Q: A tryptophan sits among the helices of this site, on a putative NTP binding protein with a STAS domain from Plesiomonas shigelloides. What does such a surface ask of an antibody Fv?

Target: MAERLLWRSEAAPHFALEGELDRETLLSLWPQREKLLPAGESVLDLSRLSRIDSAGLAFLMTLLVDAERRGSQCRLVQVPLAMQTLISLSNLTEIMAPYMPSGTN

Starting Fv: VH: QVQLVQSGAEVKKPGASVKVSCKAFGYTFTEYFIHWVRQAPGQGLEWVGWIFPYAGFTNYAQKFQGRVTMTRDTSISTAYMELSRLRSDDTAVYYCARSDFPDLAMSIWGQGTMVTVSS VL: DIQMTQSPSSVSASVGDRVTIACRASESINDELNWYQQRPGKAPQLLIYAASSLHSGVPSRFSGSGSGTDFTLTINSLQPEDFATYYCQQDFAFQGTFGGGTKLEIK

Predicted structure:
Amino acid sequence: MAERLLWRSEAAPHFALEGELDRETLLSLWPQREKLLPAGESVLDLSRLSRIDSAGLAFLMTLLVDAERRGSQCRLVQVPLAMQTLISLSNLTEIMAPYMPSGTN
Amino acid sequence: QVQLVQSGAEVKKPGASVKVSCKAFGYTFTEYFIHWVRQAPGQGLEWVGWIFPYAGFTNYAQKFQGRVTMTRDTSISTAYMELSRLRSDDTAVYYCARSDFPDLAMSIWGQGTMVTVSS
Amino acid sequence: DIQMTQSPSSVSASVGDRVTIACRASESINDELNWYQQRPGKAPQLLIYAASSLHSGVPSRFSGSGSGTDFTLTINSLQPEDFATYYCQQDFAFQGTFGGGTKLEIK
């Protein structure tokens, strides 16, 4: 059975999240959530994220805040339009801004 | 075993503030969202907002923005909702509810706290 | 905020009947819709989450359907204990907006 959600470790400090991130699929990563991001700076590439729901976004927020509290920093890159829309509709733009690269908008 | 226990009934005058507490038992408090929902006598349910205790992030319904503040004290597993500049139409039962991660449905509810605002 | 419109506001039915309650969202909420039952004087209880998933312990006579903007709760073979008010609630975009409620009266 093909994995619906895949966490990839690429050349350090790069990671990728691929597939569908939702209330069902996040369960495969939830038990190990404290180990997904290393100490120090990292980048999480979302270019291959095909689906996200509110539970999936909550999971990402937990990962990012946990890393920040450990003195680390993770930046999201290639954030899909669907995720940007969800953030905006959720009134989470200011909360998420520190984790998304500053860009021209 | 999992439960939310709320503070007792409050009577307030217009213009005052009220702070309702919601103490969590039987689970890891920081891992779950706490919602606040109110119900005026004879009326429907009205979502006030949520707090994510892990990070202290909050989101309030637009109607309450500027009058509500949600906080938590993780050392005693307790969430708080404070509503300021009270009006008579803020009279309601105020519930706290926990949504289960990974879904955001409210599966565990407190017993409710009656807040009465009268001159 | 996303608005939820629930209909009818009340319904009377007999034991054994099939009852359908509708809920409409002002914007697409995909499948992020929940249903609650509230008996008089009690806190609400979750019935259905994610549009169609039954919460633990909920009798199979309850079912949910829909996606996007239009959702329904169906009670098959209505029982006397189903006298209550029913609410839909969206949790899309981290909002918890409720519909106006449907009071179900048993004849």

A: Every structure here, and every gain, loss or tie, is computed rather than measured. H: and L: mark the antibody's heavy and light chains, and residues without a prefix belong to the target. Numbering is sequential along each chain. Each candidate is built on and compared with the template, the best design so far.

Q: What does L:A93I/L:F94Y do to the starting Fv?

A: Predicted affinity falls sharply. In CDR-L3, L:F94 lies against S54, L57, A58, S90 and L92, while L:A93 grazes S54, L89 and S90. The candidate has no reliable modelled pose, so contacts cannot explain the loss.

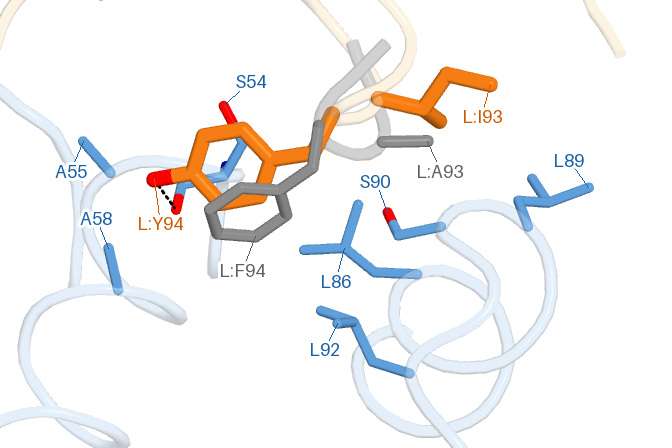
L:A93I/L:F94Y near S54, A58, S90 and L92, with old side chains gray, new ones orange and target residues blue. The close-ups each come from a single predicted structure, whose polar contacts are dashed; a bond that most other predictions lack is treated as absent in the text.

Q: And H:F101M/H:D103T/L:A93E?

A: Predicted affinity falls. The template's H:F101, in CDR-H3, meets the tryptophan, W30, along with L26, A58 and F59. Methionine may cover this hydrophobic patch less well than a ring, but the new pose is uncertain and the other substitutions could contribute.

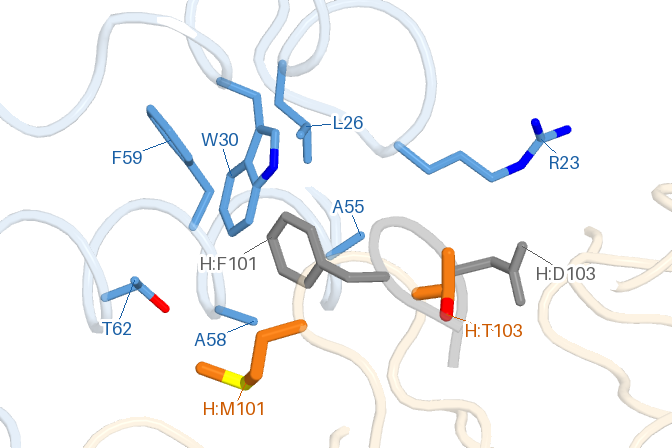
H:F101M/H:D103T beside R23, L26, W30 and F59.

Q: What about H:F101D/L:E32A/L:F92R?

A: There is a large fall in predicted affinity. Charged residues replace the rings facing W30 and L86, and alanine cannot make L:E32's salt bridge to R23 or its hydrogen bonds to S54. Any of these might matter, and no dependable pose emerges.

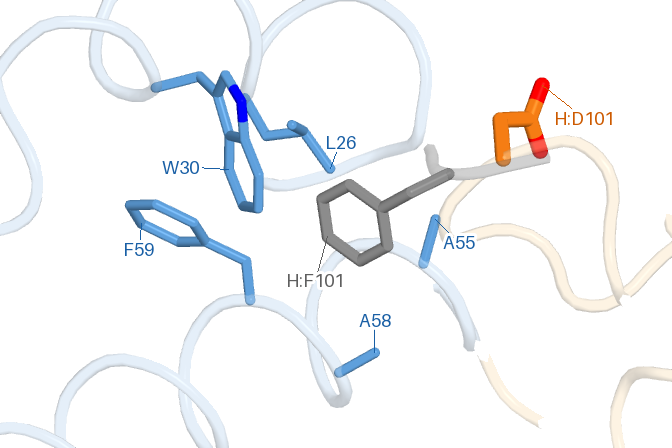
H:F101D with L26, W30, A58 and F59.

Q: How does H:E31Y/H:T58M/H:F101W fare?

A: Predicted affinity is about level, so the template stays. H:W101 covers the same patch as phenylalanine, suggesting room for either aromatic. H:Y31 adds a hydrogen bond to E34, and H:M58 skims I95 just as threonine does.

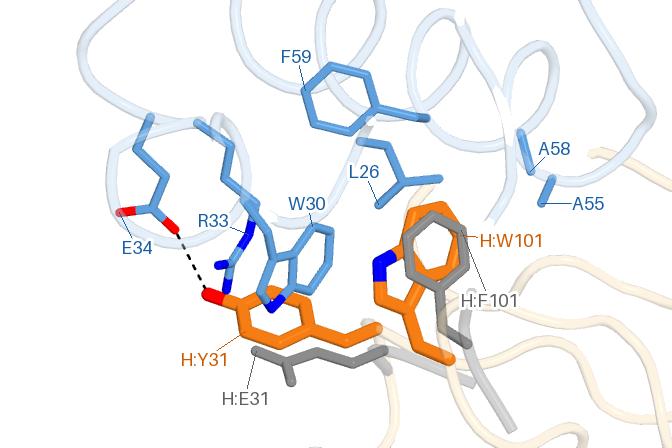
H:E31Y/H:F101W near W30, R33, E34 and F59.

Q: And H:P102K/L:E27G?

A: Predicted affinity hardly moves, and neither substitution is kept. H:K102 retains proline's contact with L27 but loses L26, while H:L104 picks up A55. Neither L:E27 nor its replacement steadily engages the target.

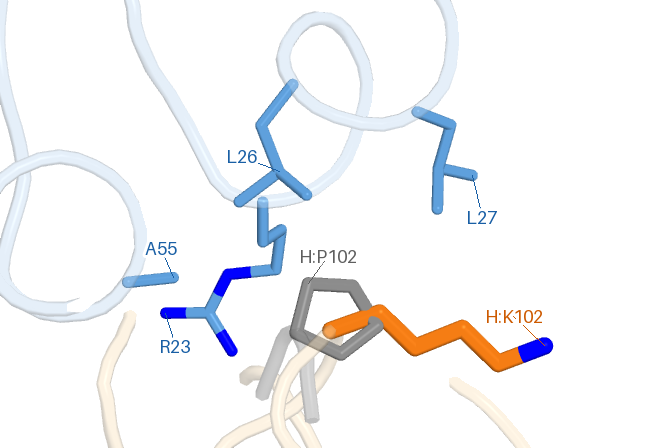
H:P102K beside R23, L26, L27 and A55.

Q: What comes of H:Y54K/H:N59T?

A: Predicted affinity rises sharply, making this the template. In CDR-H2, H:Y54 rests on V65 alone. Lysine keeps that contact, forms a salt bridge with D66 and lies against R69, with a backbone hydrogen bond there too. Its hydrocarbon stem and positive tip plausibly suit a valine next to an aspartate. H:T59 gives up a hydrogen bond to the S90 backbone, so lysine is the likelier source of the gain. Elsewhere, R23 switches its salt bridge from L:E32 to H:D103.

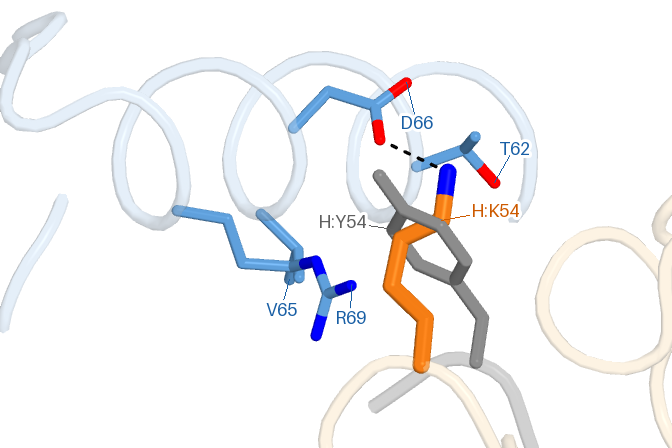
H:Y54K with T62, V65, D66 and R69.

Q: And H:F57W/H:T59N?

A: Predicted affinity rises, and both carry forward. H:W57 keeps phenylalanine's contacts with M61, V65 and I95, and its larger ring also reaches Y99. The restored asparagine regains its hydrogen bond to the S90 backbone. Either or both could account for the gain.

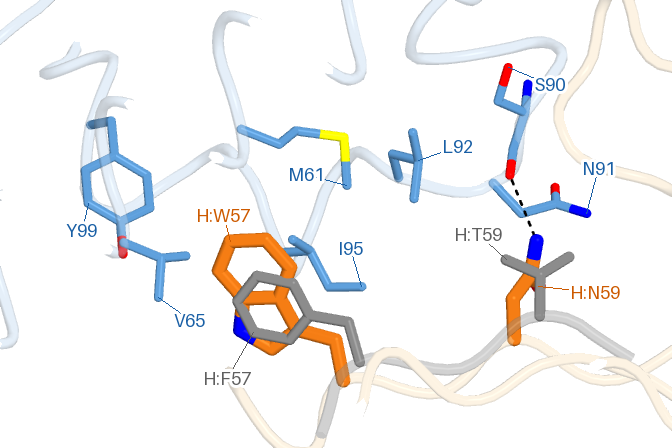
H:F57W/H:T59N among M61, V65, S90, I95 and Y99.

Q: What happens with H:F33H/H:A55F/H:F101K?

A: Predicted affinity falls steeply. H:F55 adds contact with R69, but H:K101 loses the whole W30 patch and H:H33 makes no stable contact. The pose shifts, with H:W50 coming off L92 and H:K54 no longer resting on V65 and R69. A charge facing hydrophobic residues is a plausible cause, though it isn't tested alone.

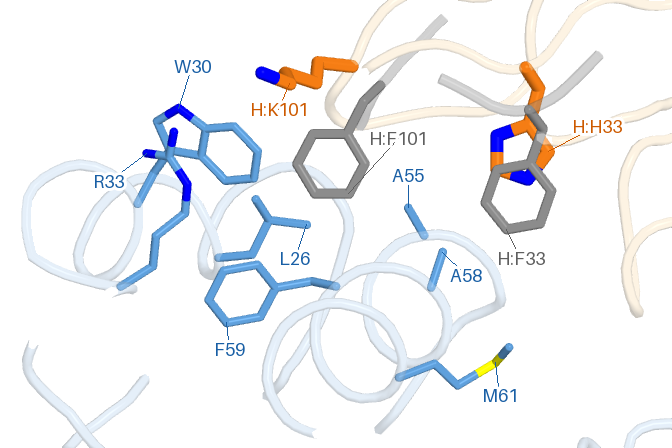
H:F33H/H:F101K near L26, W30, F59 and M61.

Q: How about H:D103S/L:A93K?

A: That brings a fall in predicted affinity. H:S103 loses a faint touch on R23, while L:K93 keeps alanine's contacts with L89 and S90 and adds a backbone hydrogen bond to S54. The contacts don't explain this result.

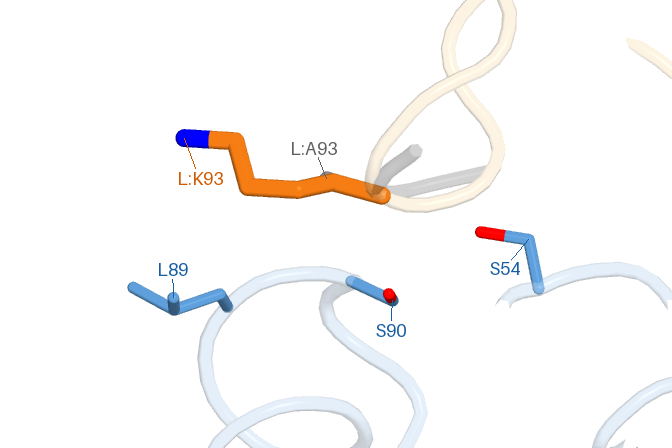
L:A93K beside S54, L89 and S90.

Q: And L:E32T/L:F94W?

A: Predicted affinity falls a long way. L:T32 loses glutamate's hydrogen bonds to S54, and the salt bridge from L:D31 to R23 goes too. L:W94 bonds to the S54 backbone but gives up L57 and S90. The bigger ring may fit poorly, though the polar losses could matter as much.

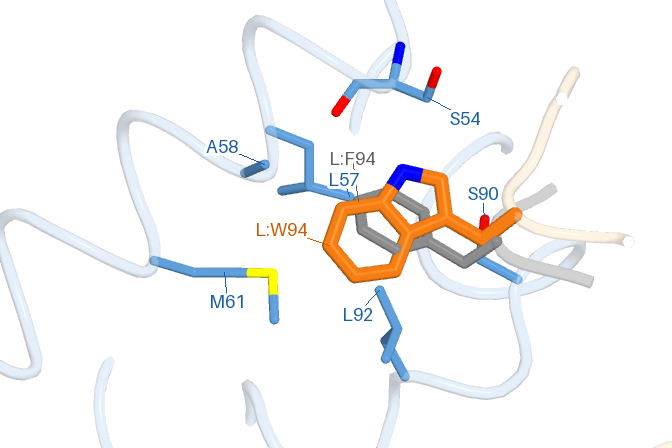
L:F94W with S54, L57, A58, M61, S90 and L92.

Q: What does H:K54F/L:E27I give?

A: A large fall in predicted affinity. H:F54 still lies against V65 and R69, but the D66 salt bridge and the hydrogen bond to R69 disappear. Since L:E27 only brushes L89, losing the lysine is the probable cause.

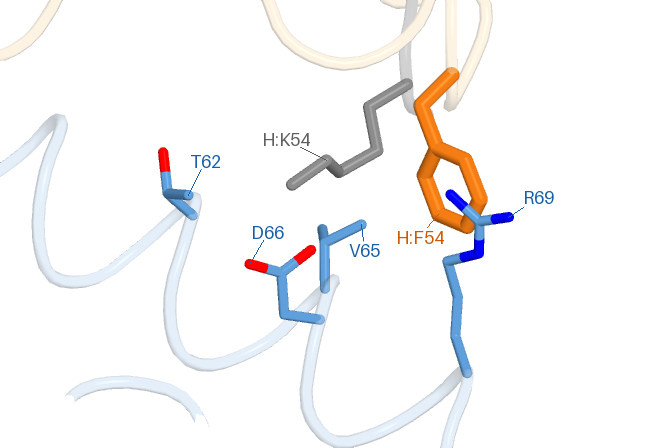
H:K54F near V65, D66 and R69.

Q: And H:K54Q/L:F94Y?

A: Predicted affinity again falls sharply. Neutral H:Q54 retains only V65. L:Y94 gains hydrogen bonds to the backbone of S54 and A58 but loses M61. Both candidates containing this tyrosine fare badly, as do both that remove the lysine, so either substitution may be costly.

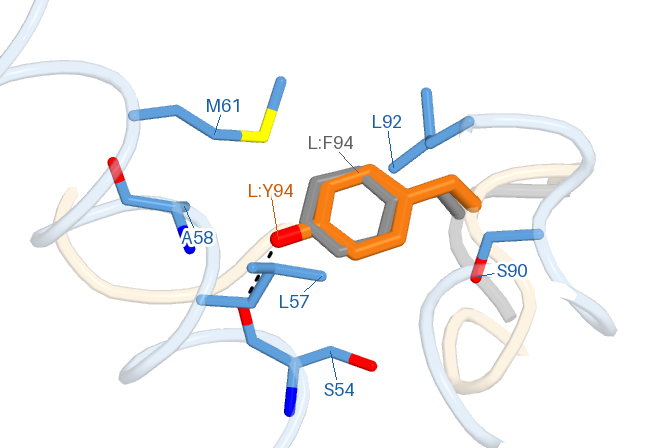
L:F94Y among S54, L57, A58, M61 and L92.

Q: What about H:W50Y/H:T58F/L:Q95S?

A: Here predicted affinity falls. H:W50 sits against L92, which the smaller tyrosine scarcely reaches. The other substitutions remove only glancing contacts with I95, L89 and N91, so thinner coverage of L92 is a reasonable guess at the cause.

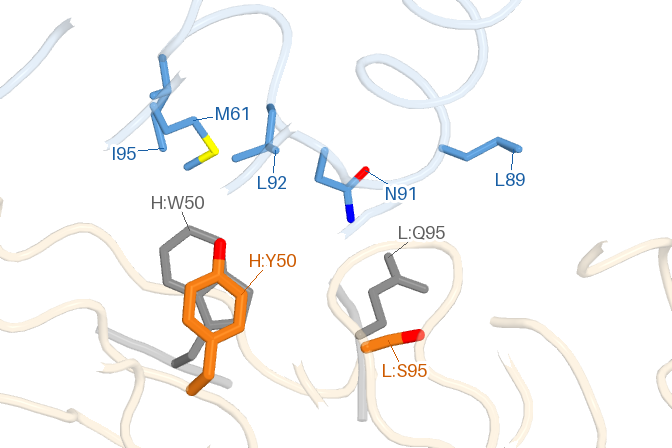
H:W50Y/L:Q95S near L89, N91, L92 and I95.

Q: How does H:S99A/H:D103N/L:A93T do?

A: Predicted affinity rises, and this becomes the template. The substituted positions keep their roles: H:A99 has no stable target contact, H:N103 grazes R23, and L:T93 keeps L89 and the backbone hydrogen bond to S90. Elsewhere H:L104 gains A55, while L:E32 loses its hydrogen bonds to S54. These changes offer no clear reason for the gain.

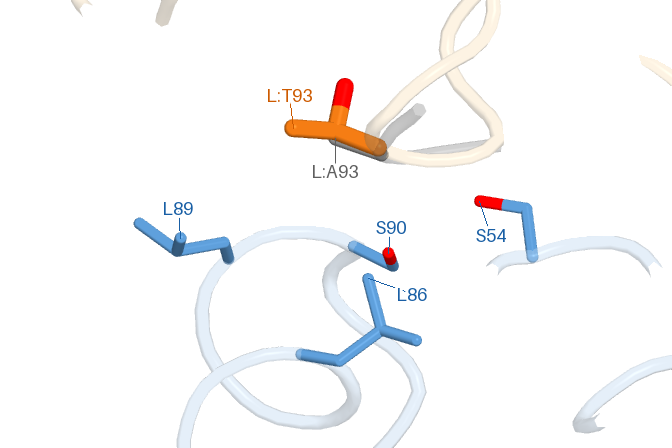
L:A93T with S54, L86, L89 and S90.

Q: And H:L104W/L:D91Y?

A: Predicted affinity falls. H:L104 fits against S54 and A55, whereas tryptophan makes only light contact. L:Y91 loses aspartate's backbone hydrogen bond to S54, and neighbouring L:F92 loses its own. The added bulk may disturb the loops around that serine.

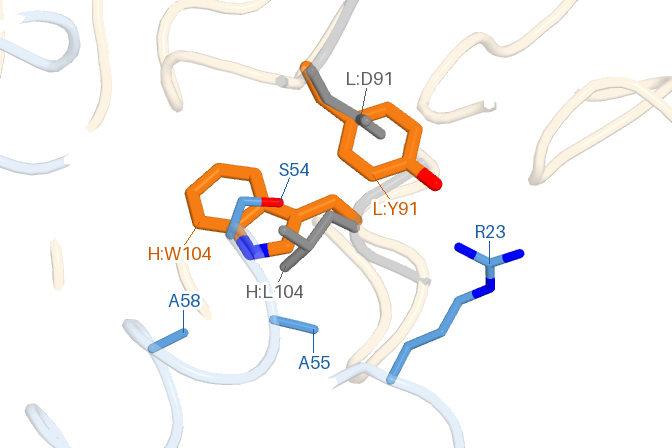
H:L104W/L:D91Y beside R23, S54, A55 and A58.

Q: Which design comes out best?

A: The one carrying H:Y54K/H:F57W/H:S99A/H:D103N/L:A93T, whose predicted affinity is far above that of the starting Fv and whose interface is modelled with confidence.

Its sequence: VH: QVQLVQSGAEVKKPGASVKVSCKAFGYTFTEYFIHWVRQAPGQGLEWVGWIFPKAGWTNYAQKFQGRVTMTRDTSISTAYMELSRLRSDDTAVYYCARADFPNLAMSIWGQGTMVTVSS VL: DIQMTQSPSSVSASVGDRVTIACRASESINDELNWYQQRPGKAPQLLIYAASSLHSGVPSRFSGSGSGTDFTLTINSLQPEDFATYYCQQDFTFQGTFGGGTKLEIK

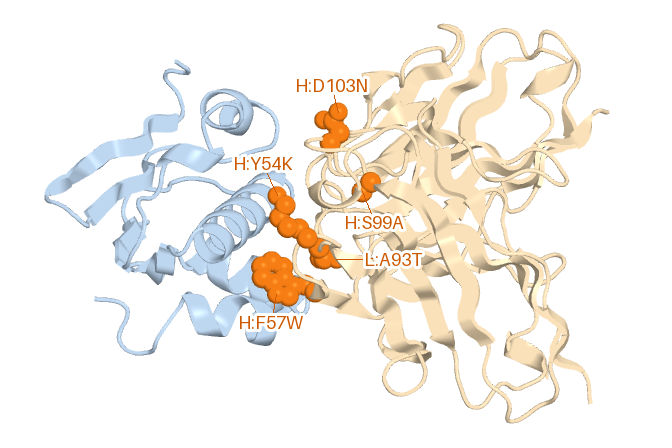
The whole final complex, with the target pale blue, the binder pale orange and side chains that differ from the start as orange spheres.

Q: So what does this target want from a binder?

A: Substitutions come in groups here, so individual roles are inferred. The predictions favor aromatic rings on the hydrophobic helical surfaces: H:F101, or tryptophan there, against W30 and F59; H:W57 across M61, V65, I95 and Y99; H:W50 on L92; and L:F94 among L57, A58, M61 and L92. They also favor specific polar partners, above all a positive H:K54 for D66, with H:N59 bonding to S90, an acidic L:D31 facing R23 and the CDR-L3 backbone meeting S54 and S90. Modest side chains such as L:T93 and H:L104 seem to suit the surroundings of those serines.

They disfavor a charge in place of H:F101, an uncharged replacement for H:K54, tyrosine or tryptophan in place of L:F94, and extra bulk around S54.